Side-chain swaps in a minibinder for an AraC family regulator

The starting design was a 94-residue helical minibinder set against an AraC family transcriptional regulator, possibly just one domain of it. Every structure and binding outcome here came from prediction, not measurement.

Target sequence: MCHPAWRQALIAEQRLLDFARLRRVRDRIDREYARPLDVEALARDAGMPPGQLARHFRDAYGQSPYAFVTERRIEHAMALLRHGDHGPAELGRTVGCPSTAVFVARFTESAGMPPAEYRRRAAAEAAGLPWWPLPPRRRSAPSRIGEAPASTAGLA

Starting binder: SFDEPFRSLYQALVEFLQENGDPDDTKDIFAFRLERILDRLEEEDDDDPESSEPKRLIIKVLSRYLSKASEVSEEDEFIELVRDFKNDLKKLIE

Co-folded model of the target and the binder:
């Protein structure tokens, strides 16, 4: 029969394994957010069912896996808009969104303005209108666990 | 028919919620699976105009429901959303 100290050691080991598996999922999202992602495949990487993955990932990183994918895609889109004149259909495809309507909705929710408005303000800022403020980005700040902040130029 | 993937998605979501699932976790799974379906539909070639019109309508419906899922905050609202989704898609396929 297990001694109480042995039970605590087994629980701690399992939590370390779970954290490592969740980090693998996060790293995969960081590499592949612009491609189609399959929640079943992510769950297999974590060794847990999709519902458990969503809950544990949110507990560890402060947001669900899909919210994290969305955040990465929108950050990439913002970077592209600062350096080009992409239309919303092309931009959505480039960052991995499944349709233009979904991309525009997600971008607007995150950036506080539509992609076209964001590009217009970024272009005005680059042309010497230095204090045209952009709305604060939702979820562009450091995540609770992956705290390295996105730089103004470090998206991709 | 597209009925089987959507029926499986609906059934899985109901079972998850009945087993003390968090609606926010269930919305996450719904979003991933719906996005996967959209990706597959976008990959298919639609050289035939007659087949492309129903496919385009399906894509429009799926995109609308994917956008709506992020706006729902209550469990009852999400279950109703999924039921409405199933019914709307069934009408388009029939």
């Amino acid at each position: 029969m297990c001694h109480p100290a042995w039970r605590q050691a087994l629980i701690a080991e399992q939590r370390l394994l779970d954290f490592a598996r969740l980090r693998r999922v996060r790293d995969r999202i960081d590499r592949e957010y612009a491609r189609p992602l399959d929640v079943e495949a992510l769950a297999r990487d974590a060794g847990m069912p999709p519902g458990q993955l969503a809950r544990h990932f949110r507990d560890a990183y402060g947001q669900s896996p899909y919210a994290f994918v969305t955040e990465r895609r929108i950050e990439h889109a913002m970077a592209l808009l600062r350096h080009g004149d992409h239309g919303p259909a092309e931009l959505g495809r480039t960052v991995g969104c499944p349709s233009t309507a979904v991309f525009v909705a997600r971008f607007t929710e995150s950036a506080g303005m539509p992609p076209a408005e964001y590009r217009r303000r970024a272009a005005a800022e680059a042309a010497g209108l230095p204090w045209w403020p952009l709305p604060p980005r939702r979820r562009s700040a450091p995540s609770r666990i992956g705290e390295a902040p996105a730089s103004t130029a470090g998206l991709a | 028919s597209f009925d089987e993937p959507f029926r499986s998605l609906y059934q899985a979501l109901v079972e998850f919620l009945q087993e003390n699932g968090d609606p926010d976790d269930t919305k996450d799974i719904f979003a991933f699976r719906l996005e996967r379906i959209l990706d597959r539909l976008e990959e298919e070639d639609d050289d035939d105009p007659e087949s492309s019109e129903p496919k385009r309508l399906i894509i429009k419906v799926l995109s609308r429901y994917l956008s709506k899922a992020s706006e729902v905050s209550e469990e009852d609202e999400f279950i109703e959303l999924v039921r409405d989704f199933k019914n709307d898609l069934k009408k388009l396929i029939e």

The binder's second helix made most of the contacts. At one end, its D25 and the nearby loop residue D22 paired with target R58. In the middle, binder D28 hydrogen-bonded to target S64 and the Y66 backbone, while binder F32 lay against target V39, L42, P65, Y66 and V69. Further along, the helix met target P36 and P98, and the third helix reached target S99, V102 and R106. Each mutant was compared with the working design, the best so far.

The first mutant combined F16W, D28H, R33Y and L38N, and the predicted verdict was strongly detrimental. No reliable pose emerged. The original D28 had supplied hydrogen bonds, R33 a salt bridge to target E40, and L38 a nonpolar contact with target P98, while F16 had no regular contact. The damage could not be assigned to one swap.

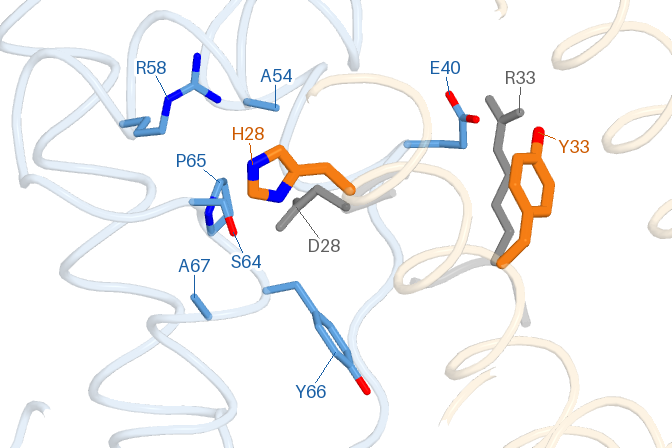
D28H and R33Y overlaid on the earlier pose near target E40, S64 and Y66, with old side chains gray, new ones orange and target residues blue. Here and below, any dashes link polar atoms that lie close in one sampled model; the text counts only contacts that most of the models share.

Predicted binding after A31F, E35D, S63V and L66H was better, and this became the working design. F31 put a ring against target Y66 where only a methyl had been, and the shorter D35 kept the glutamate's contacts with target Y66, P98 and R73. V63 traded a hydrogen bond to target S99 for nonpolar contact with A101. H66 stayed against target V102 and hydrogen-bonded to target Y66 and R106. Enclosing the target tyrosine more fully may have helped, though no swap was tested alone.

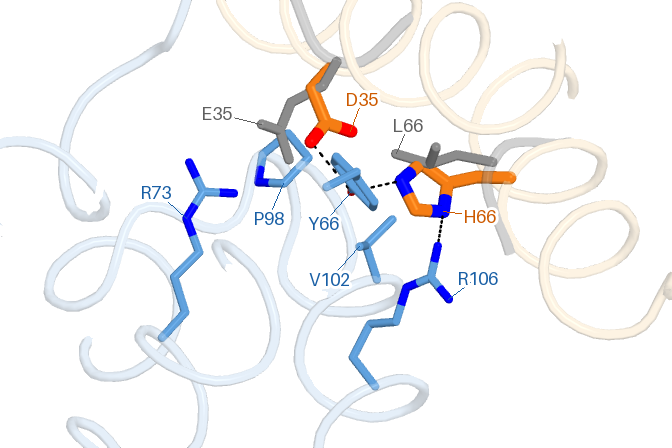
E35D and L66H with target Y66, R73, P98, V102 and R106.

D24E, D28S, D39A and S70M together were likely neutral for binding and were not kept. The pose shifted. S28 lost the aspartate's hydrogen bonds and A39 left target P36, while E24 retained the salt bridge to target R58 and M70 reached target Y66 and R106. Gains may have offset losses.

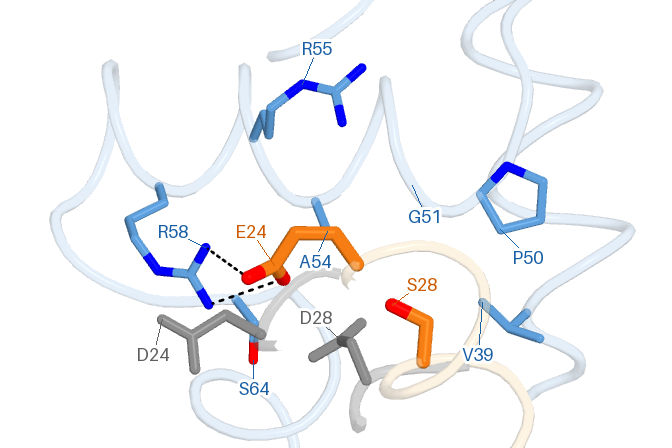
D28S and D24E with target P50, A54, R55, R58 and S64.

The pair D28N and E42D sharply weakened predicted affinity, leaving no dependable pose. E42 had only grazed target P98 and S99, making the lost charge at binder position 28 a tempting explanation. Yet the previous mutant had tolerated uncharged serine there, so charge alone was an incomplete answer.

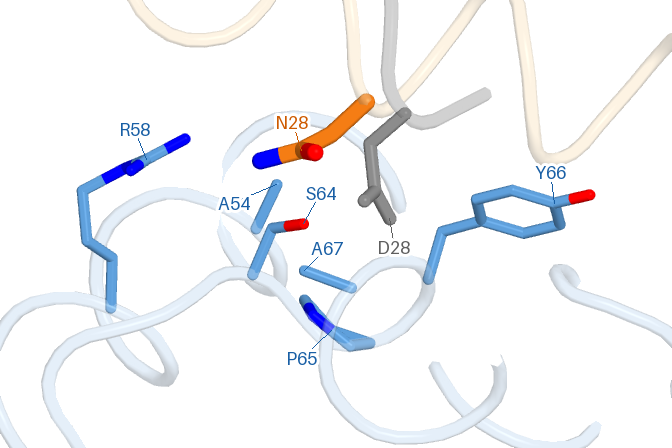
D28N overlaid on the earlier pose near target S64, P65 and Y66.

For L38I with E42K, the computed verdict was inconsequential, and the working design stayed. Isoleucine covered target P98 as leucine had, suggesting that either shape suited the proline ring. K42 gained a hydrogen bond to that proline's backbone, while binder H66 lost its bond to target R106.

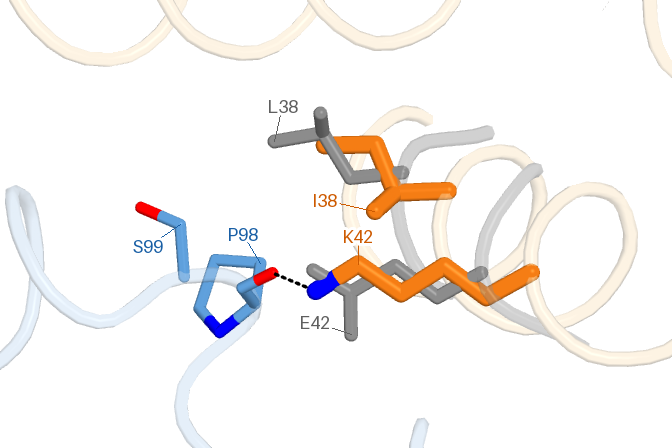
E42K and L38I beside target P98 and S99.

Modelled binding after D24S and D39S was on par with the working design, which was retained. S24 gave up the salt bridge to target R58, and S39 touched target P36 but no longer P98. Neither acid appeared essential.

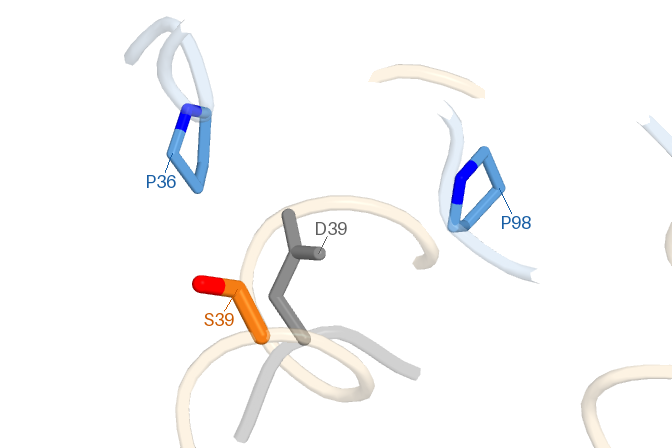
D39S beside target P36 and P98.

I29L with H66Y was likely detrimental to binding and was dropped. The leucine touched target V39 instead of P50. The binder's new tyrosine kept the histidine's contacts with target Y66 and V102 and added P98, but lacked the hydrogen bond to target R106. That bond had also vanished in the two preceding neutral mutants, so its loss was probably not the whole cause.

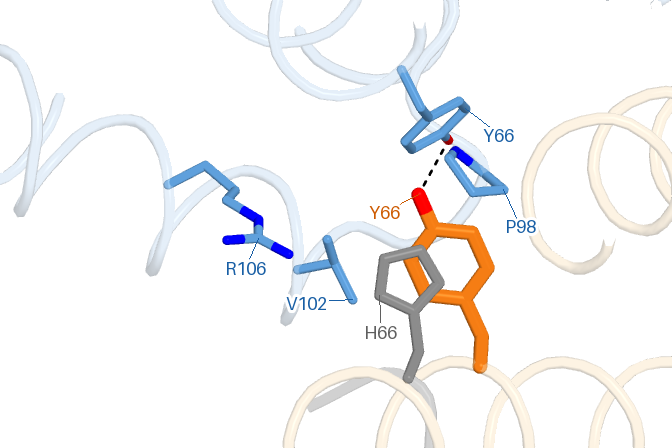
Binder H66Y among target Y66, P98, V102 and R106.

D24E with S70M improved predicted affinity, and both were carried forward. E24 merely brushed target R58, where aspartate had formed a salt bridge. Serine 70 had scarcely reached the target, whereas M70 lay along target A105, R106 and E109. A long, flexible, nonpolar side chain suits the hydrocarbon stems of charged residues, making methionine the more plausible contributor, although it was not isolated.

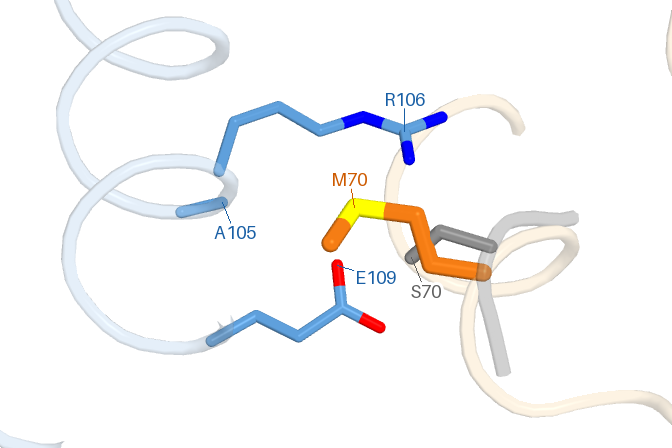
S70M against target A105, R106 and E109.

The predicted verdict on I29V, D39A, L41A and E42K was detrimental, so none was kept. V29 still met target P50, A39 held target P36 but lost P98, and K42 rested on target S99. Binder position 41 had no consistent target contact before or after. Trimming its leucine might have loosened the binder's own packing, but the contacts did not settle the cause.

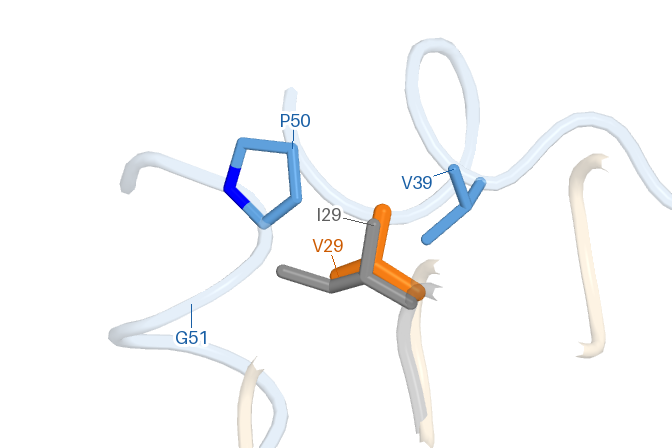
I29V near target V39, P50 and G51.

Expected binding after S8H, D25L, D35I and M70V was far worse, and the complex could not be placed with confidence. S8 had made no steady contact, but D25 had paired with target R55 and R58, D35 had hydrogen-bonded to target Y66, and M70 had spanned target A105 to E109. Nonpolar replacements could not reproduce those polar bonds, and valine lacked methionine's reach. Any of these losses might have mattered.

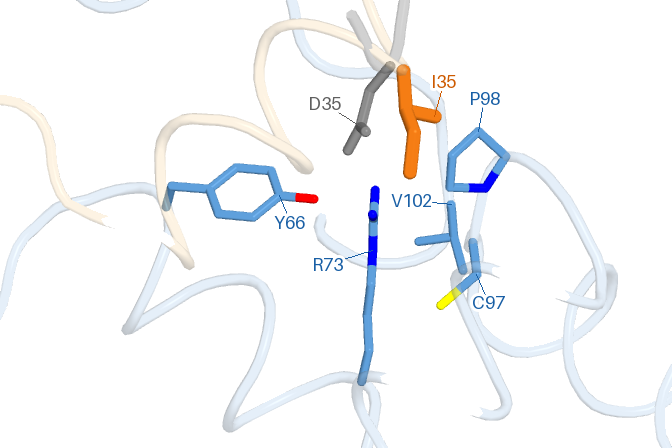
D35I overlaid on the earlier pose near target Y66, R73 and P98.

D22P, R33E and D39N were likely neutral for binding, leaving the working design unchanged. P22 just grazed target R55, and N39 touched target P36 and P98 as aspartate had. Reversing the charge at binder position 33 removed the salt bridge to target E40, which therefore seemed dispensable.

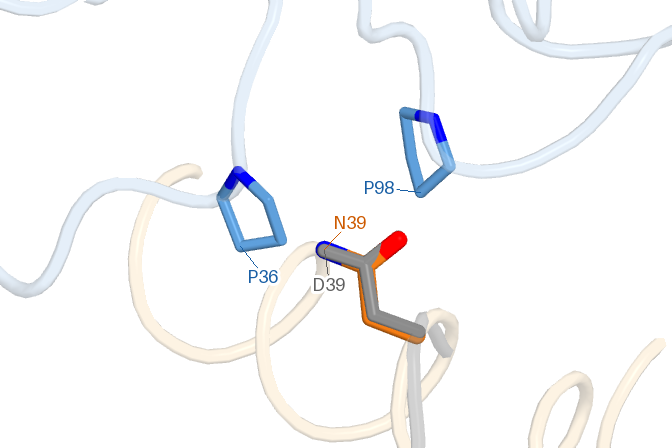
D39N beside target P36 and P98.

E24S, R36H, H66R and S67N greatly weakened predicted affinity and gave no trustworthy pose. Of the residues replaced, only H66 had been substantially engaged, with target Y66 and V102. Arginine there would have brought positive charge near target R106, a possible source of repulsion that this mutant could not separate from the other swaps.

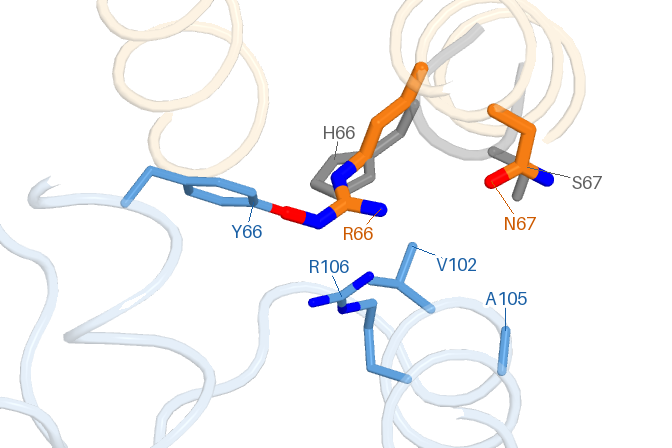
H66R and S67N near target Y66, V102, A105 and R106.

For F30L with S67I, the computed verdict was beneficial, and the pair entered the working design. Neither residue at binder position 30 made steady target contact. I67 settled against target A105, which serine had hardly touched, and binder V63 now met target V102. Better coverage of this small nonpolar patch was a reasonable explanation, though an indirect effect of L30 remained possible.

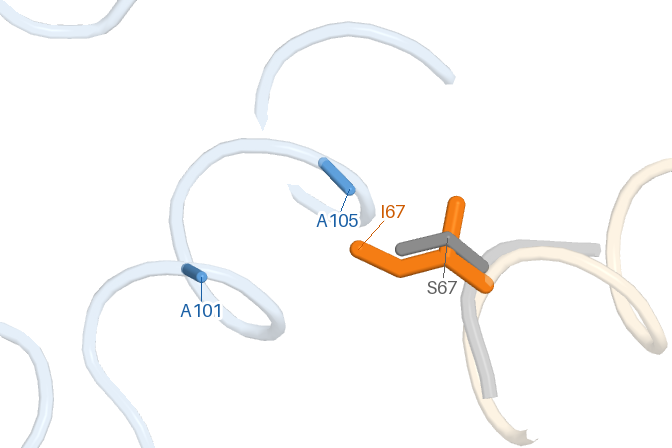
S67I beside target A101 and A105.

Predicted binding after E24K and R33W was far worse. The pose moved, neither new side chain held a target contact, and binder H66 came away from target Y66. Losing the salt bridge to target E40 had been tolerated earlier, so suspicion fell on tryptophan's bulk or on placing lysine near target R58.

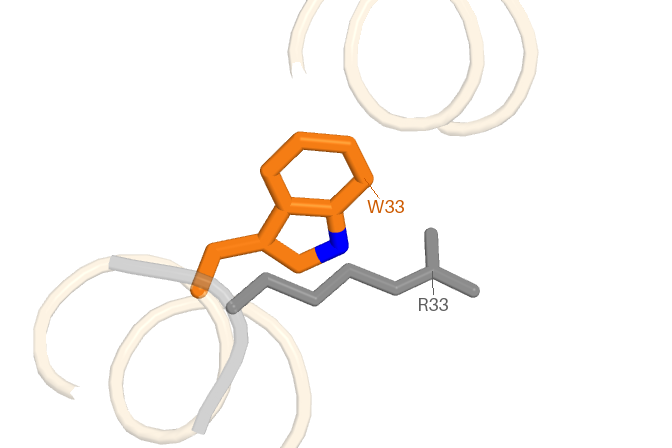
R33W with the earlier binder overlaid on the new pose, and no target residue close enough to be drawn.

D28S, H66S and A69I were likely detrimental to binding and were discarded. S28 still touched target Y66 but lost the hydrogen bonds to its backbone and to target S64. S66 kept a bond to target R106 without covering target Y66 or V102, and I69 made no lasting contact. Binder D35 also lost its bond to the tyrosine, whose surroundings had probably become too sparse.

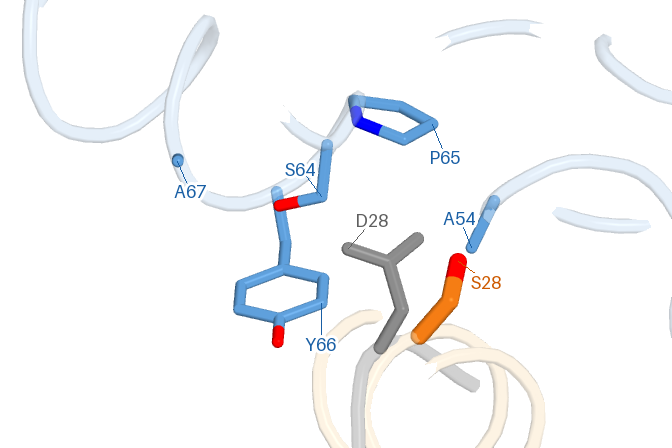
D28S beside target A54, S64, P65 and Y66.

L13A, L34I and E42Q improved predicted affinity and were carried forward. Binder positions 13 and 34 had no steady target contact either way, and Q42 grazed target P98 as glutamate had. Binder D35 even lost its salt bridge to target R73. The contacts did not explain the gain.

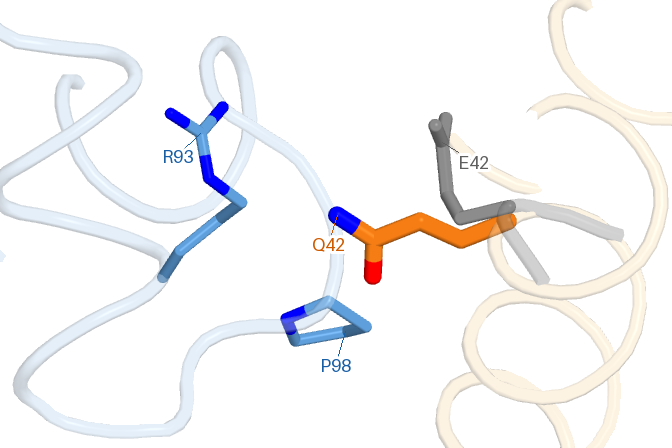
E42Q near target R93 and P98.

The predicted verdict on F2L with I29V was inconsequential, and neither was adopted. Binder position 2 stayed out of contact, and valine met target P50 as isoleucine had. This suggested that I29V was not, by itself, responsible for the earlier setback involving L41A.

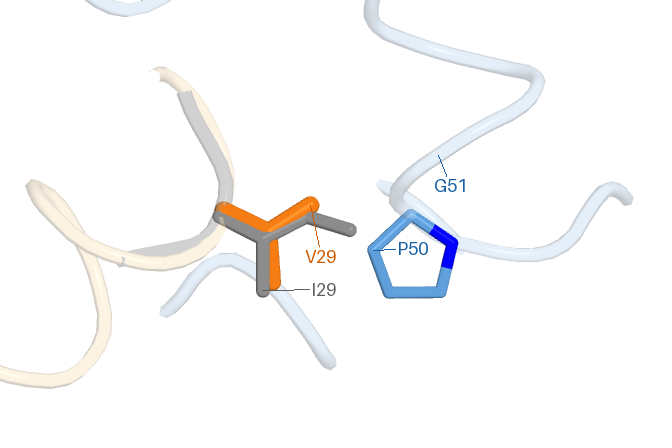
I29V beside target P50 and G51.

The best design overall was the one completed by L13A, L34I and E42Q, which also carried A31F, E35D, S63V, L66H, D24E, S70M, F30L and S67I. It had a confidently modelled interface and was predicted to bind far better than the start.

Final binder: SFDEPFRSLYQAAVEFLQENGDPEDTKDILFFRIDRILDRLQEEDDDDPESSEPKRLIIKVLVRYHIKAMEVSEEDEFIELVRDFKNDLKKLIE

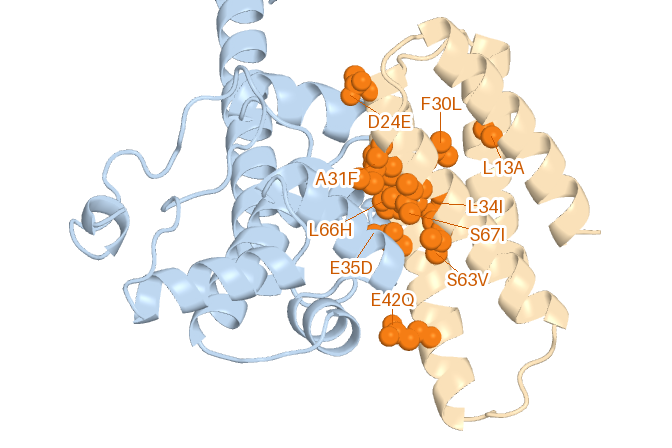
The final complex, with the target pale blue, the binder pale orange and side chains that differ from the start as orange spheres.

The predictions favored a binder that surrounded target Y66, with rings at binder positions 31 and 32, aspartates for hydrogen bonding at 28 and 35, and histidine at 66. Binder F32 covered the main nonpolar patch, although it was never varied. Binder D25 supplied an acid for target R55 and R58. On the third helix, the predictions favored nonpolar V63, I67 and M70 against the target surface from A101 to R106. Isoleucine or valine at binder position 29 suited target P50, and leucine or isoleucine at 38 suited target P98, while position 39 and the salt bridge from 33 were forgiving.

The predictions argued against stripping polar groups from binder positions 25, 28 and 35, replacing H66, putting bulky aromatics at 33, or bringing positive charge near the target's arginines. Each warning came from swaps made in combination, so each remained an inference.